Reshaping a nanobody against a bacterial DUF1858 protein

The target, a bacterial DUF1858 domain-containing protein: MRPAPCRRGRSCYPMAEKKISGDMVINEVIRQYPWTLPIFHRYEVDSCCGGANTIAFAASMQGLDLDLILAELESAAAGEE

The starting binder, a nanobody (VHH): EVQLVESGGGLVQAGGSLRLSCAASGFTIRGQSVTWYRQAPGKEREWVAAISLLGRINYADSVKGRFTISRDNSKNTVYLQMNSLKPEDTAVYYCNVLDFENPYRYDSYWGQGTQVTVSS

In silico complex, binder last:
């Protein structure tokens, strides 16, 4: 009988954890990852009170591709040291 | 009132080093996100280095390995150590603070900028 592929004391290596999801509030993402601000500016989703919305909600309101925006944000967040 | 004052710019030969300072007054730099931007003549302002309120740090690809951002809360100041400077680093450097005291929006504060000129 073969043991589970994971080592003792640690679960299987998880899939790469996402740092940013559509449920997060835009301003909270900018607060944690200030270098994402230019991305939000390009999509024009952080003006005035719009940054208080979730990424998913803002993308939906403007007809933007949520998966595309999240991919850009995740790439930026993954660059952190 | 809230003020940010950049200093430490100047003329330096390629390969040299400079340390920029962004001194804050009127608020505490601890717990705020601070980003260095730069703007060369005829170009759009671009982000260079940032340190988040939680201490997350990131750099633009063009400066990784050469620039180091740090924060000294006792002096209410953020620094940008710039090593191995290149002529393409020539720009006015600005520090930017994002203030999230309002839960629904952020306020953005900028310093006056400090000129960095790298001669070849």
């Amino acid at each position: 009988m073969r043991p589970a592929p994971c080592r003792r004391g640690r679960s299987c290596y998880p899939m790469a954890e996402k740092k940013i999801s559509g449920d997060m509030v835009i301003n909270e993402v900018i607060r944690q990852y200030p270098w994402t601000l230019p991305i939000f500016h390009r999509y024009e989703v952080d003006s005035c009170c719009g940054g208080a919305n979730t990424i998913a909600f803002a993308a939906s309101m403007q007809g933007l591709d949520l998966d595309l925006i999240l991919a850009e944000l995740e790439s930026a967040a993954a660059g952190e040291e | 009132e809230v003020q940010l004052v950049e200093s430490g710019g100047g003329l330096v030969q390629a390969g040299g080093s400079l340390r920029l300072s962004c001194a804050a007054s009127g608020f505490t730099i601890r717990g705020q996100s601070v980003t260095w931007y730069r703007q060369a003549p005829g170009k759009e302002r671009e982000w260079v280095a940032a340190i988040s309120l939680l201490g997350r740090i990131n750099y633009a690809d063009s400066v990784k390995g050469r620039f180091t951002i740090s924060r000294d809360n006792s002096k209410n100041t953020v620094y940008l150590q710039m090593n191995s400077l290149k002529p393409e680093d020539t720009a006015v450097y600005y520090c930017n603070v994002l203030d999230f005291e309002n839960p629904y929006r952020y306020d953005s504060y900028w310093g006056q900028g400090t000129q960095v000129t790298v001669s070849s």

Residues are numbered sequentially along each chain, without antibody numbering conventions. Every structure here, and every gain, loss or tie in binding, is a computed estimate rather than a measurement.

The site combines a helical stretch of the target, including N27, I30, R31, P34, W35 and L37, with its acidic tail, E80 and E81. The binder's CDR3 lies against target N27, I30, R31 and L37, while CDR2 covers P34 and W35 and reaches the tail. Binder S33 in CDR1 and W47 in the framework also touch the helical stretch. All replacements are in the binder, and each variant is compared with the parent, the best design up to that point.

1. For L53→Q, the predicted binding verdict is favorable, and the variant becomes the parent. This CDR2 residue rests against target R31 both before and after. A polar amide may suit the charged arginine better than leucine does, although no new hydrogen bond appears. Elsewhere, binder R56 loses its hydrogen bond to target Q32, and binder Y106 moves from target L37 to N27.

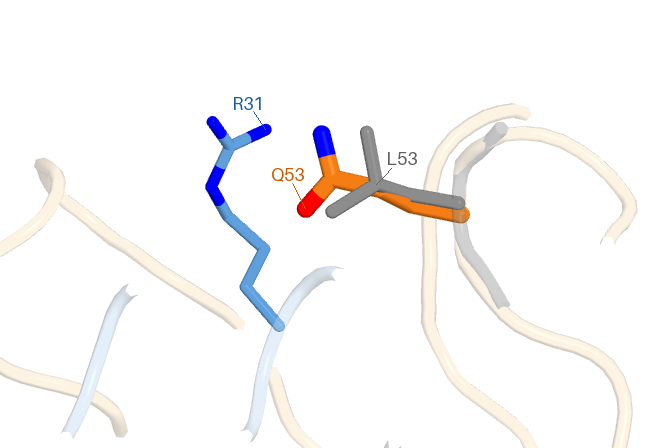
L53→Q beside target R31, with the old side chain in gray, the new one in orange and target residues in blue. In every panel, a dashed line is a polar contact in that particular model; some don't hold up in repeat predictions, and the text doesn't count them.

2. In simulations of the complex, I57→K/F100→W is predicted to bind less favorably than the parent. In the parent, I57 in CDR2 forms a backbone-to-backbone hydrogen bond with target E81, and F100 in CDR3 lies across target N27, I30 and R31. The variant has no reliable placement on the target, so neither the added charge nor the larger ring can be singled out.

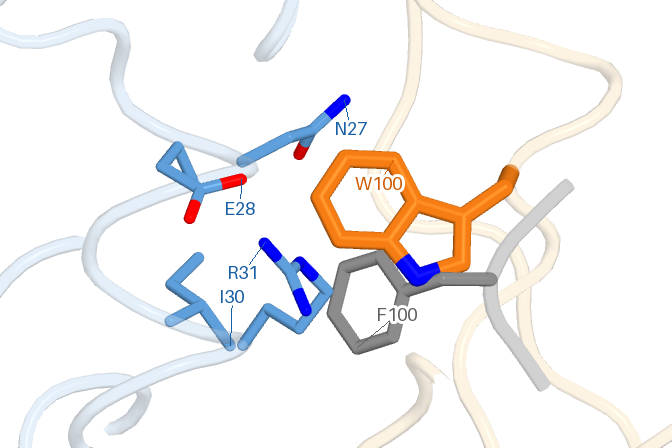
F100→W with target N27, E28, I30 and R31.

3. With Y104→F, the binder is predicted to hold the target about as firmly, and the parent stays. This CDR3 residue keeps its backbone hydrogen bond to target N27 and its contact with target A52, but leaves V25. The tyrosine hydroxyl seems to contribute little in this setting.

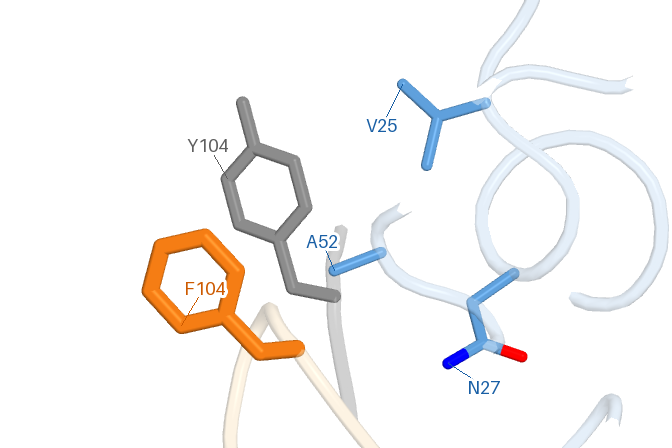
Y104→F with target V25, N27 and A52.

4. Computed against the parent, Y106→W is negative for binding. The CDR3 tyrosine sits against target N27, whereas the tryptophan variant finds no dependable binding position. Since this is the only replacement, a reasonable inference is that the two-ring indole is too bulky here.

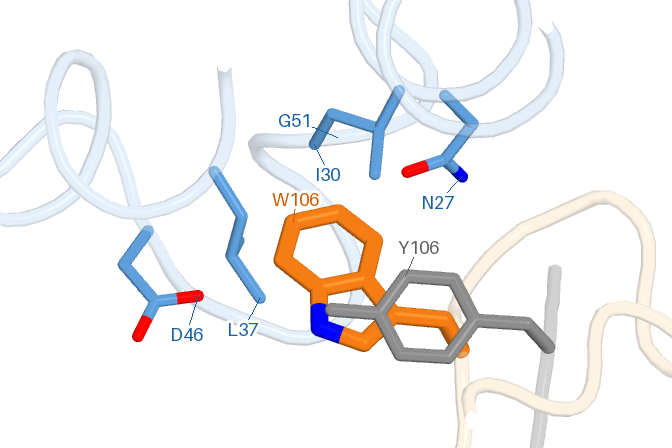
Y106→W with target N27, I30, L37, D46 and G51.

5. Carrying T35→L/Y59→F/P103→E, the binder is expected to bind better, and all three pass into the new parent. In CDR1, threonine only grazes target P34, but leucine packs against it, pairing two nonpolar surfaces. F59 in CDR2 keeps the tyrosine's contact with target E81. In CDR3, E103 lies against target E28 and forms a backbone-to-backbone hydrogen bond with it, plausibly because removing proline frees an amide NH. The individual contributions are unresolved.

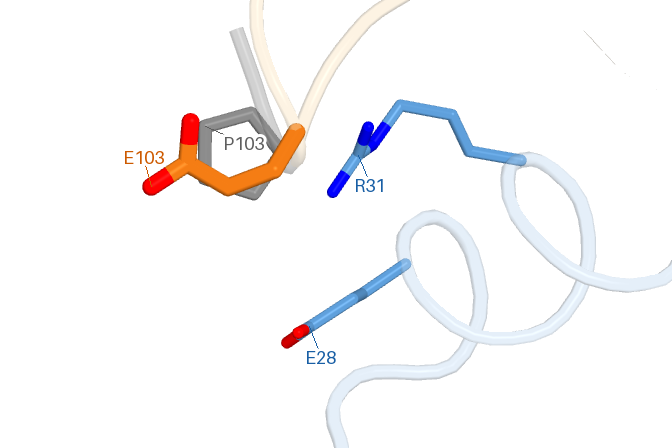
P103→E with target E28 and R31.

6. For R56→E/F59→R/E103→K/Y106→H, the predicted verdict is strongly unfavorable, with no trustworthy complex. Parent R56, in CDR2, forms a salt bridge with target E80 and touches Y33 and W35, so glutamate would turn attraction into repulsion. The other replacements alter residues contacting target E81, E28, and N27 and S47, respectively, and may share the blame.

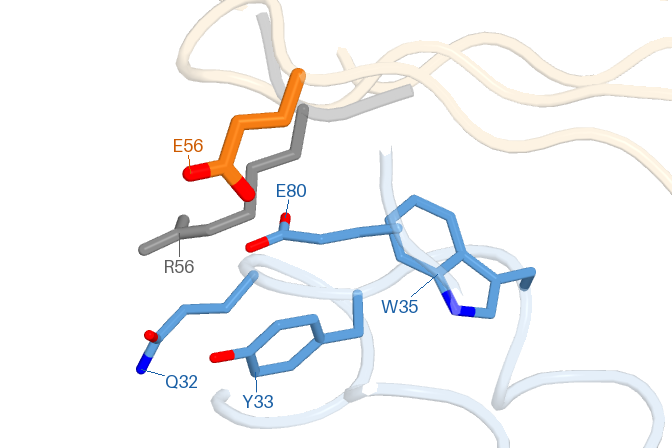
R56→E, laid onto the parent's pose, with target Q32, Y33, W35 and E80.

7. In the modelled complex, F100→S is expected to bind far less favorably than the parent. Phenylalanine spans target N27, I30 and R31, while serine scarcely reaches R31. Binder E103 also ends up near the like charge of target E28. This single replacement suggests that a broad side chain is needed at 100 to cover the isoleucine and the arginine's hydrocarbon stem.

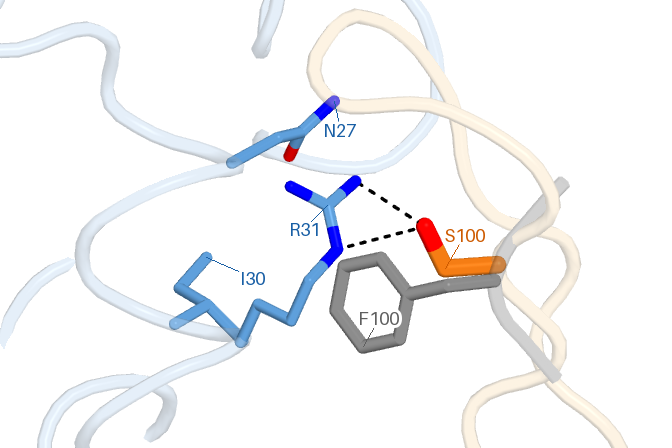
F100→S with target N27, I30 and R31.

8. With S52→N/I57→K, the binder is predicted to hold the target more firmly, and this becomes the parent. N52 in CDR2 keeps the contact with target P34 and, being longer than serine, reaches the backbone of target Q32 with a hydrogen bond. K57 retains the backbone bond to target E81 and now lies against that residue, though without a salt bridge. Either replacement may help, and lysine at 57 is evidently acceptable in this company.

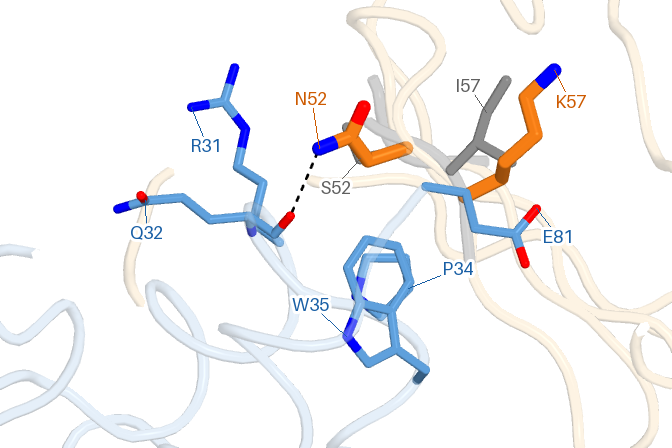
S52→N/I57→K with target R31, Q32, P34, W35 and E81.

9. Computed against the parent, A50→V/N58→I/F100→E is strongly negative for binding, leaving no credible pose. In CDR2, A50 fits against target P34 and W35, while N58 touches W35 and E80 and hydrogen-bonds to the backbone of target A76. Valine may crowd the first spot, isoleucine cannot make that bond, and glutamate puts charge where a ring covered target I30.

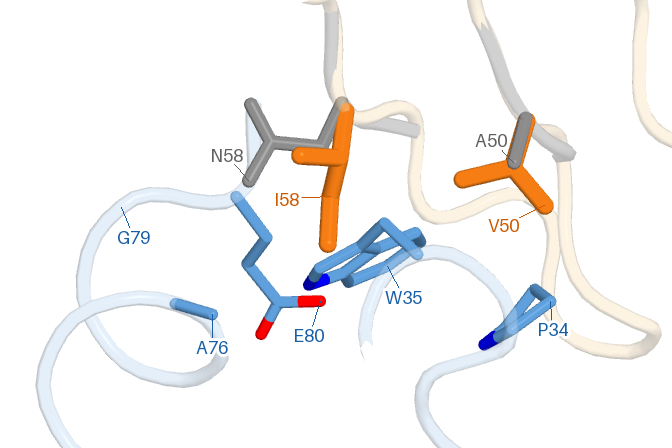
A50→V and N58→I, laid onto the parent's pose, with target P34, W35, A76, G79 and E80.

10. Carrying R56→H/F100→N, the binder is expected to bind much worse. H56 still touches target E80 but loses the salt bridge. N100 gains a hydrogen bond to the backbone of target N27 while surrendering the ring's packing on N27, I30 and R31. One new polar bond apparently cannot repay these combined losses.

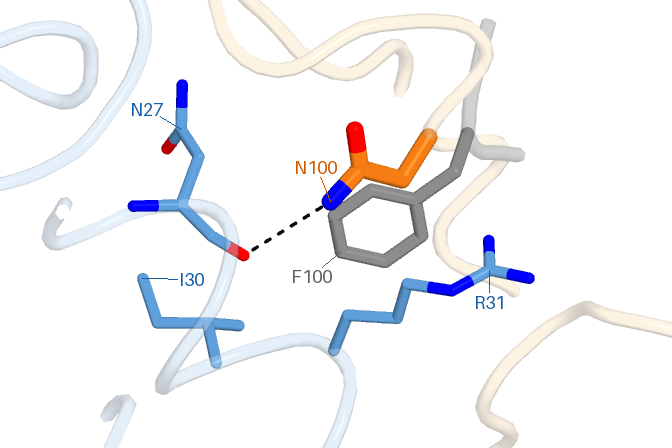
F100→N with target N27, I30 and R31.

11. For K57→H, the predicted verdict is neutral, so lysine stays. Histidine preserves both the backbone hydrogen bond and the packing with target E81. The interaction seems to rest mainly on the main chain, with little need for a full positive charge.

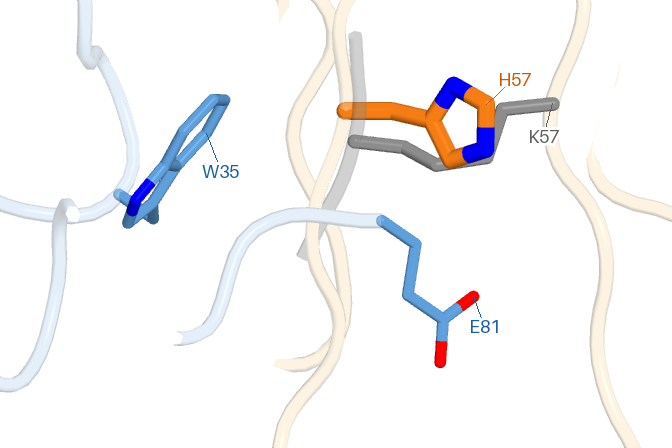
K57→H with target W35 and E81.

12. In simulations, R30→S/Q32→A/F100→W/Y106→F is predicted to bind more favorably and becomes the parent. The two CDR1 positions make no lasting target contact before or after. W100 covers target N27, I30 and R31 with a larger ring, and F106 touches target S47 as well as N27. Meanwhile, binder S33 and E103 lose their hydrogen bonds to target R31 and E28. Better aromatic packing may outweigh this, but no replacement is isolated. Both replacements from variant 2 are now present, and the contacts do not explain their earlier setback.

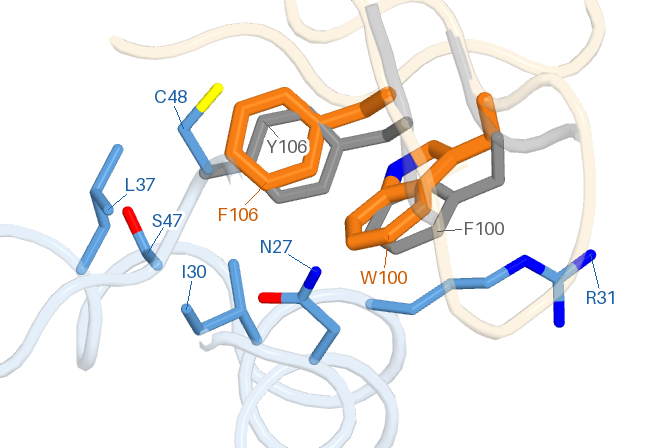
F100→W and Y106→F with target N27, I30, R31, L37, S47 and C48.

13. With L35→R/K57→Y/F106→M, the binder is predicted to hold the target far less firmly, and its placement is uncertain. Arginine would bring charge to the nonpolar target P34 and L37, where leucine packs, and methionine removes the ring beside target N27 and S47. The effect of tyrosine near target E81 cannot be separated from these.

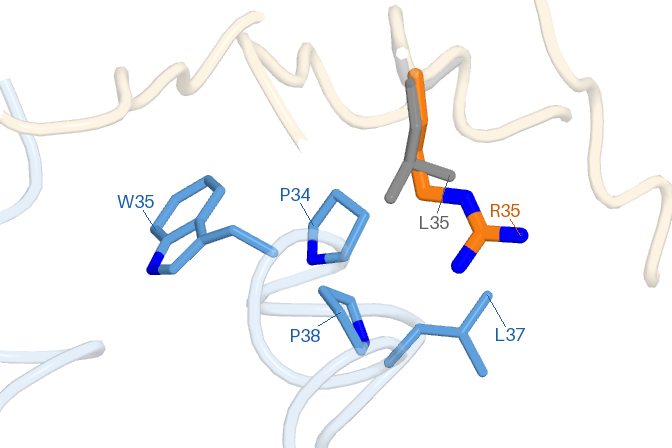
L35→R, laid onto the parent's pose, with target P34, W35, L37 and P38.

14. Computed against the parent, K57→I/W100→F/E103→T is negative for binding. I57 keeps the backbone bond to target E81, and F100 touches the same residues as tryptophan. T103 removes the like-charge pairing with target E28 but only brushes the surface, and binder Y104 loses its hydrogen bond and packing with E28. Those losses or the smaller ring could outweigh the electrostatic relief.

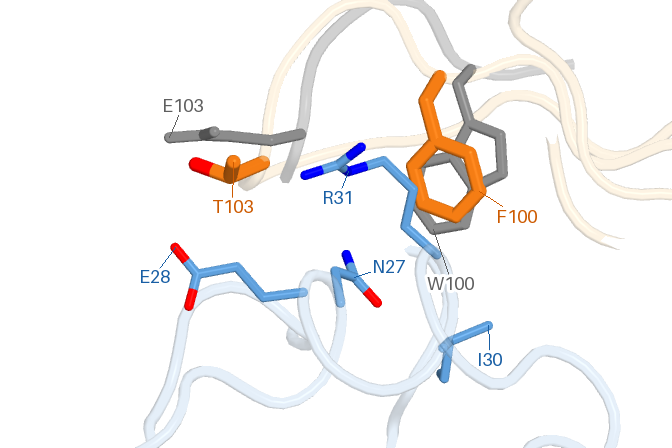
W100→F and E103→T with target N27, E28, I30 and R31.

15. Carrying A50→Y/Q53→E/K57→W/Y104→R, the binder is expected to bind much worse, with no convincing pose. Tyrosine probably overfills the space alanine occupies against target P34 and W35, and arginine replaces a ring resting on target V25 and E28. Glutamate beside target R31 and arginine beside E28 look complementary on paper, but any benefit is hidden, as is the effect of tryptophan near target E81.

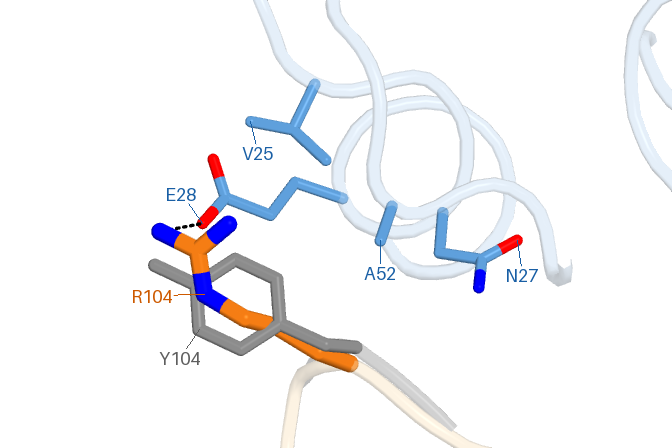
Y104→R with target V25, N27, E28 and A52.

16. For N52→R/E103→L, the predicted verdict is strongly unfavorable, and no reliable complex emerges. Asparagine fits against target P34 and bonds to the Q32 backbone, where a long arginine may be hard to accommodate. Leucine would remove the repulsion from target E28, but it also puts a nonpolar group beside that charge.

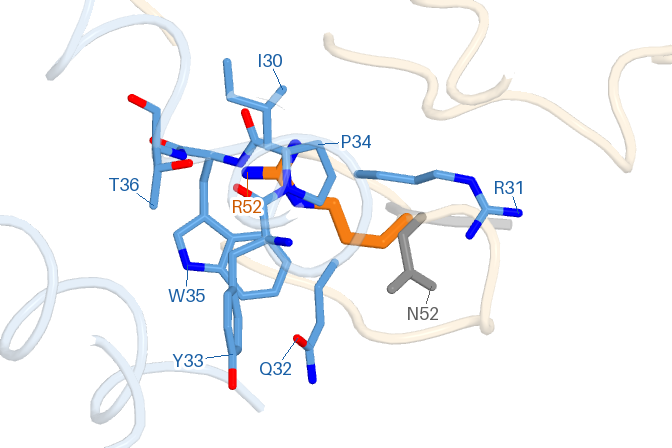
N52→R, laid onto the parent's pose, with target residues I30 through T36.

17. In the modelled complex, I51→M/R56→Q/Y104→G is expected to bind far less favorably, and the binder shifts on the target. CDR2 position 51 hardly meets target P34 with either side chain. Q56 trades the salt bridge to target E80 for a hydrogen bond. G104 keeps the backbone bond to target N27 but loses the side-chain contacts with V25 and E28, and its flexibility may loosen CDR3.

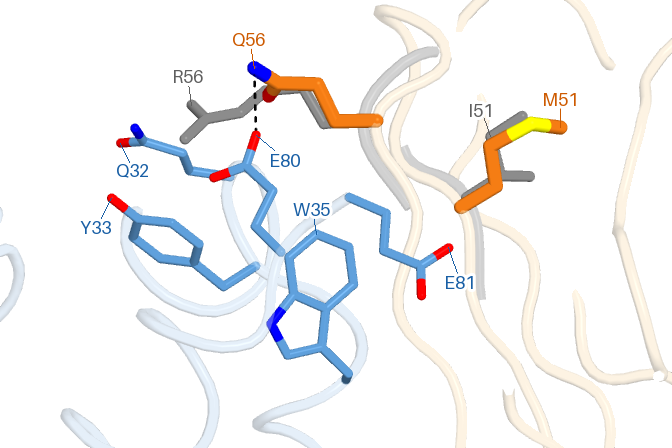
I51→M and R56→Q with target Q32, Y33, W35, E80 and E81.

18. With R56→Q/N58→G/E103→R, the binder is predicted to hold the target much less firmly and has no well-defined position. Glutamine gives up the charge that pairs with target E80, and glycine removes the side chain bridging target W35, A76 and E80. Any attraction between R103 and target E28 seems insufficient to offset the weakened CDR2.

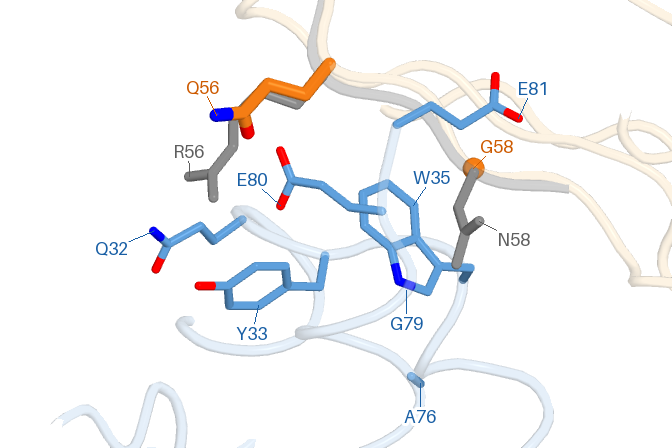
R56→Q and N58→G, laid onto the parent's pose, with target Q32, Y33, W35, A76, G79, E80 and E81.

19. Computed against the parent, A50→R/Y104→E is strongly negative for binding, again without a dependable pose. Arginine forces bulk and charge toward target P34 and W35. Glutamate replaces the ring on target V25 and would face the like charge of E28. Either could disrupt the interface.

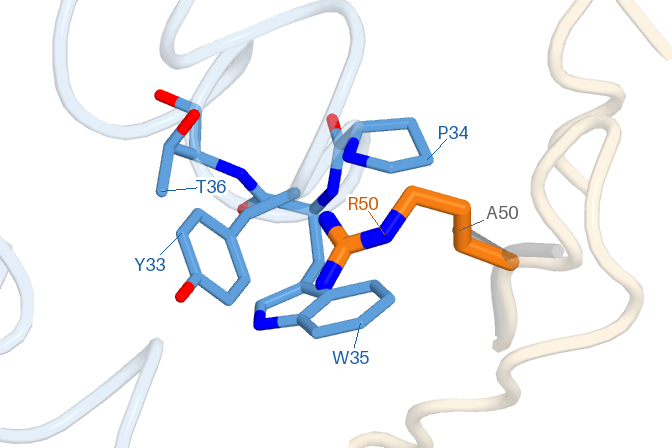
A50→R, laid onto the parent's pose, with target Y33, P34, W35 and T36.

The best design overall is variant 12, which also inherits the replacements of variants 1, 5 and 8. It is predicted to bind far better than the starting nanobody, and its interface is modelled with confidence.

Its sequence: EVQLVESGGGLVQAGGSLRLSCAASGFTISGASVLWYRQAPGKEREWVAAINQLGRKNFADSVKGRFTISRDNSKNTVYLQMNSLKPEDTAVYYCNVLDWENEYRFDSYWGQGTQVTVSS

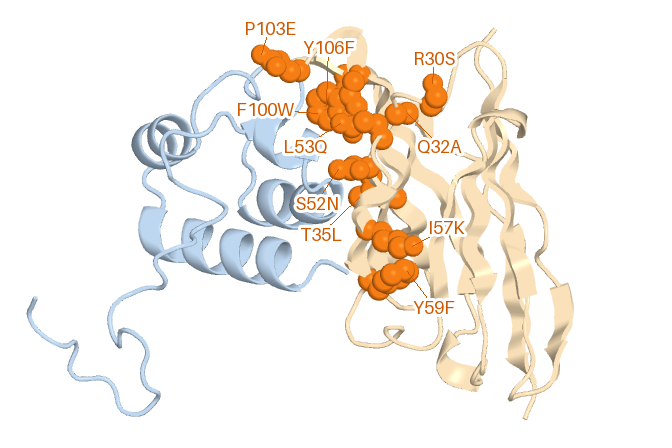
The final complex, with the target in pale blue, the binder in pale orange and side chains that differ from the start as orange spheres.

For this target, the predictions favor a large aromatic at binder position 100, covering target N27, I30 and R31, with single rings at 104 and 106 and glutamine over leucine at 53. Around target P34, W35 and L37, they favor a snug fit from binder L35, W47, A50, N52 and L98, with N52 bonding to the target backbone. The acidic tail is best met by binder R56 pairing with target E80, N58 bonding to the A76 backbone, and a main-chain bond from 57 to E81, where lysine and histidine serve about equally.

The clearest things to avoid, shown by single replacements, are serine at 100 and tryptophan at 106. The predictions also disfavor other polar residues at 100, enlarging A50, replacing R56 or N58, removing the ring at 104, and arginine at 35 or 52, although these were tested only in combinations. Binder E103 remains close to the like charge of target E28, yet no variant that replaces it improves the predicted binding.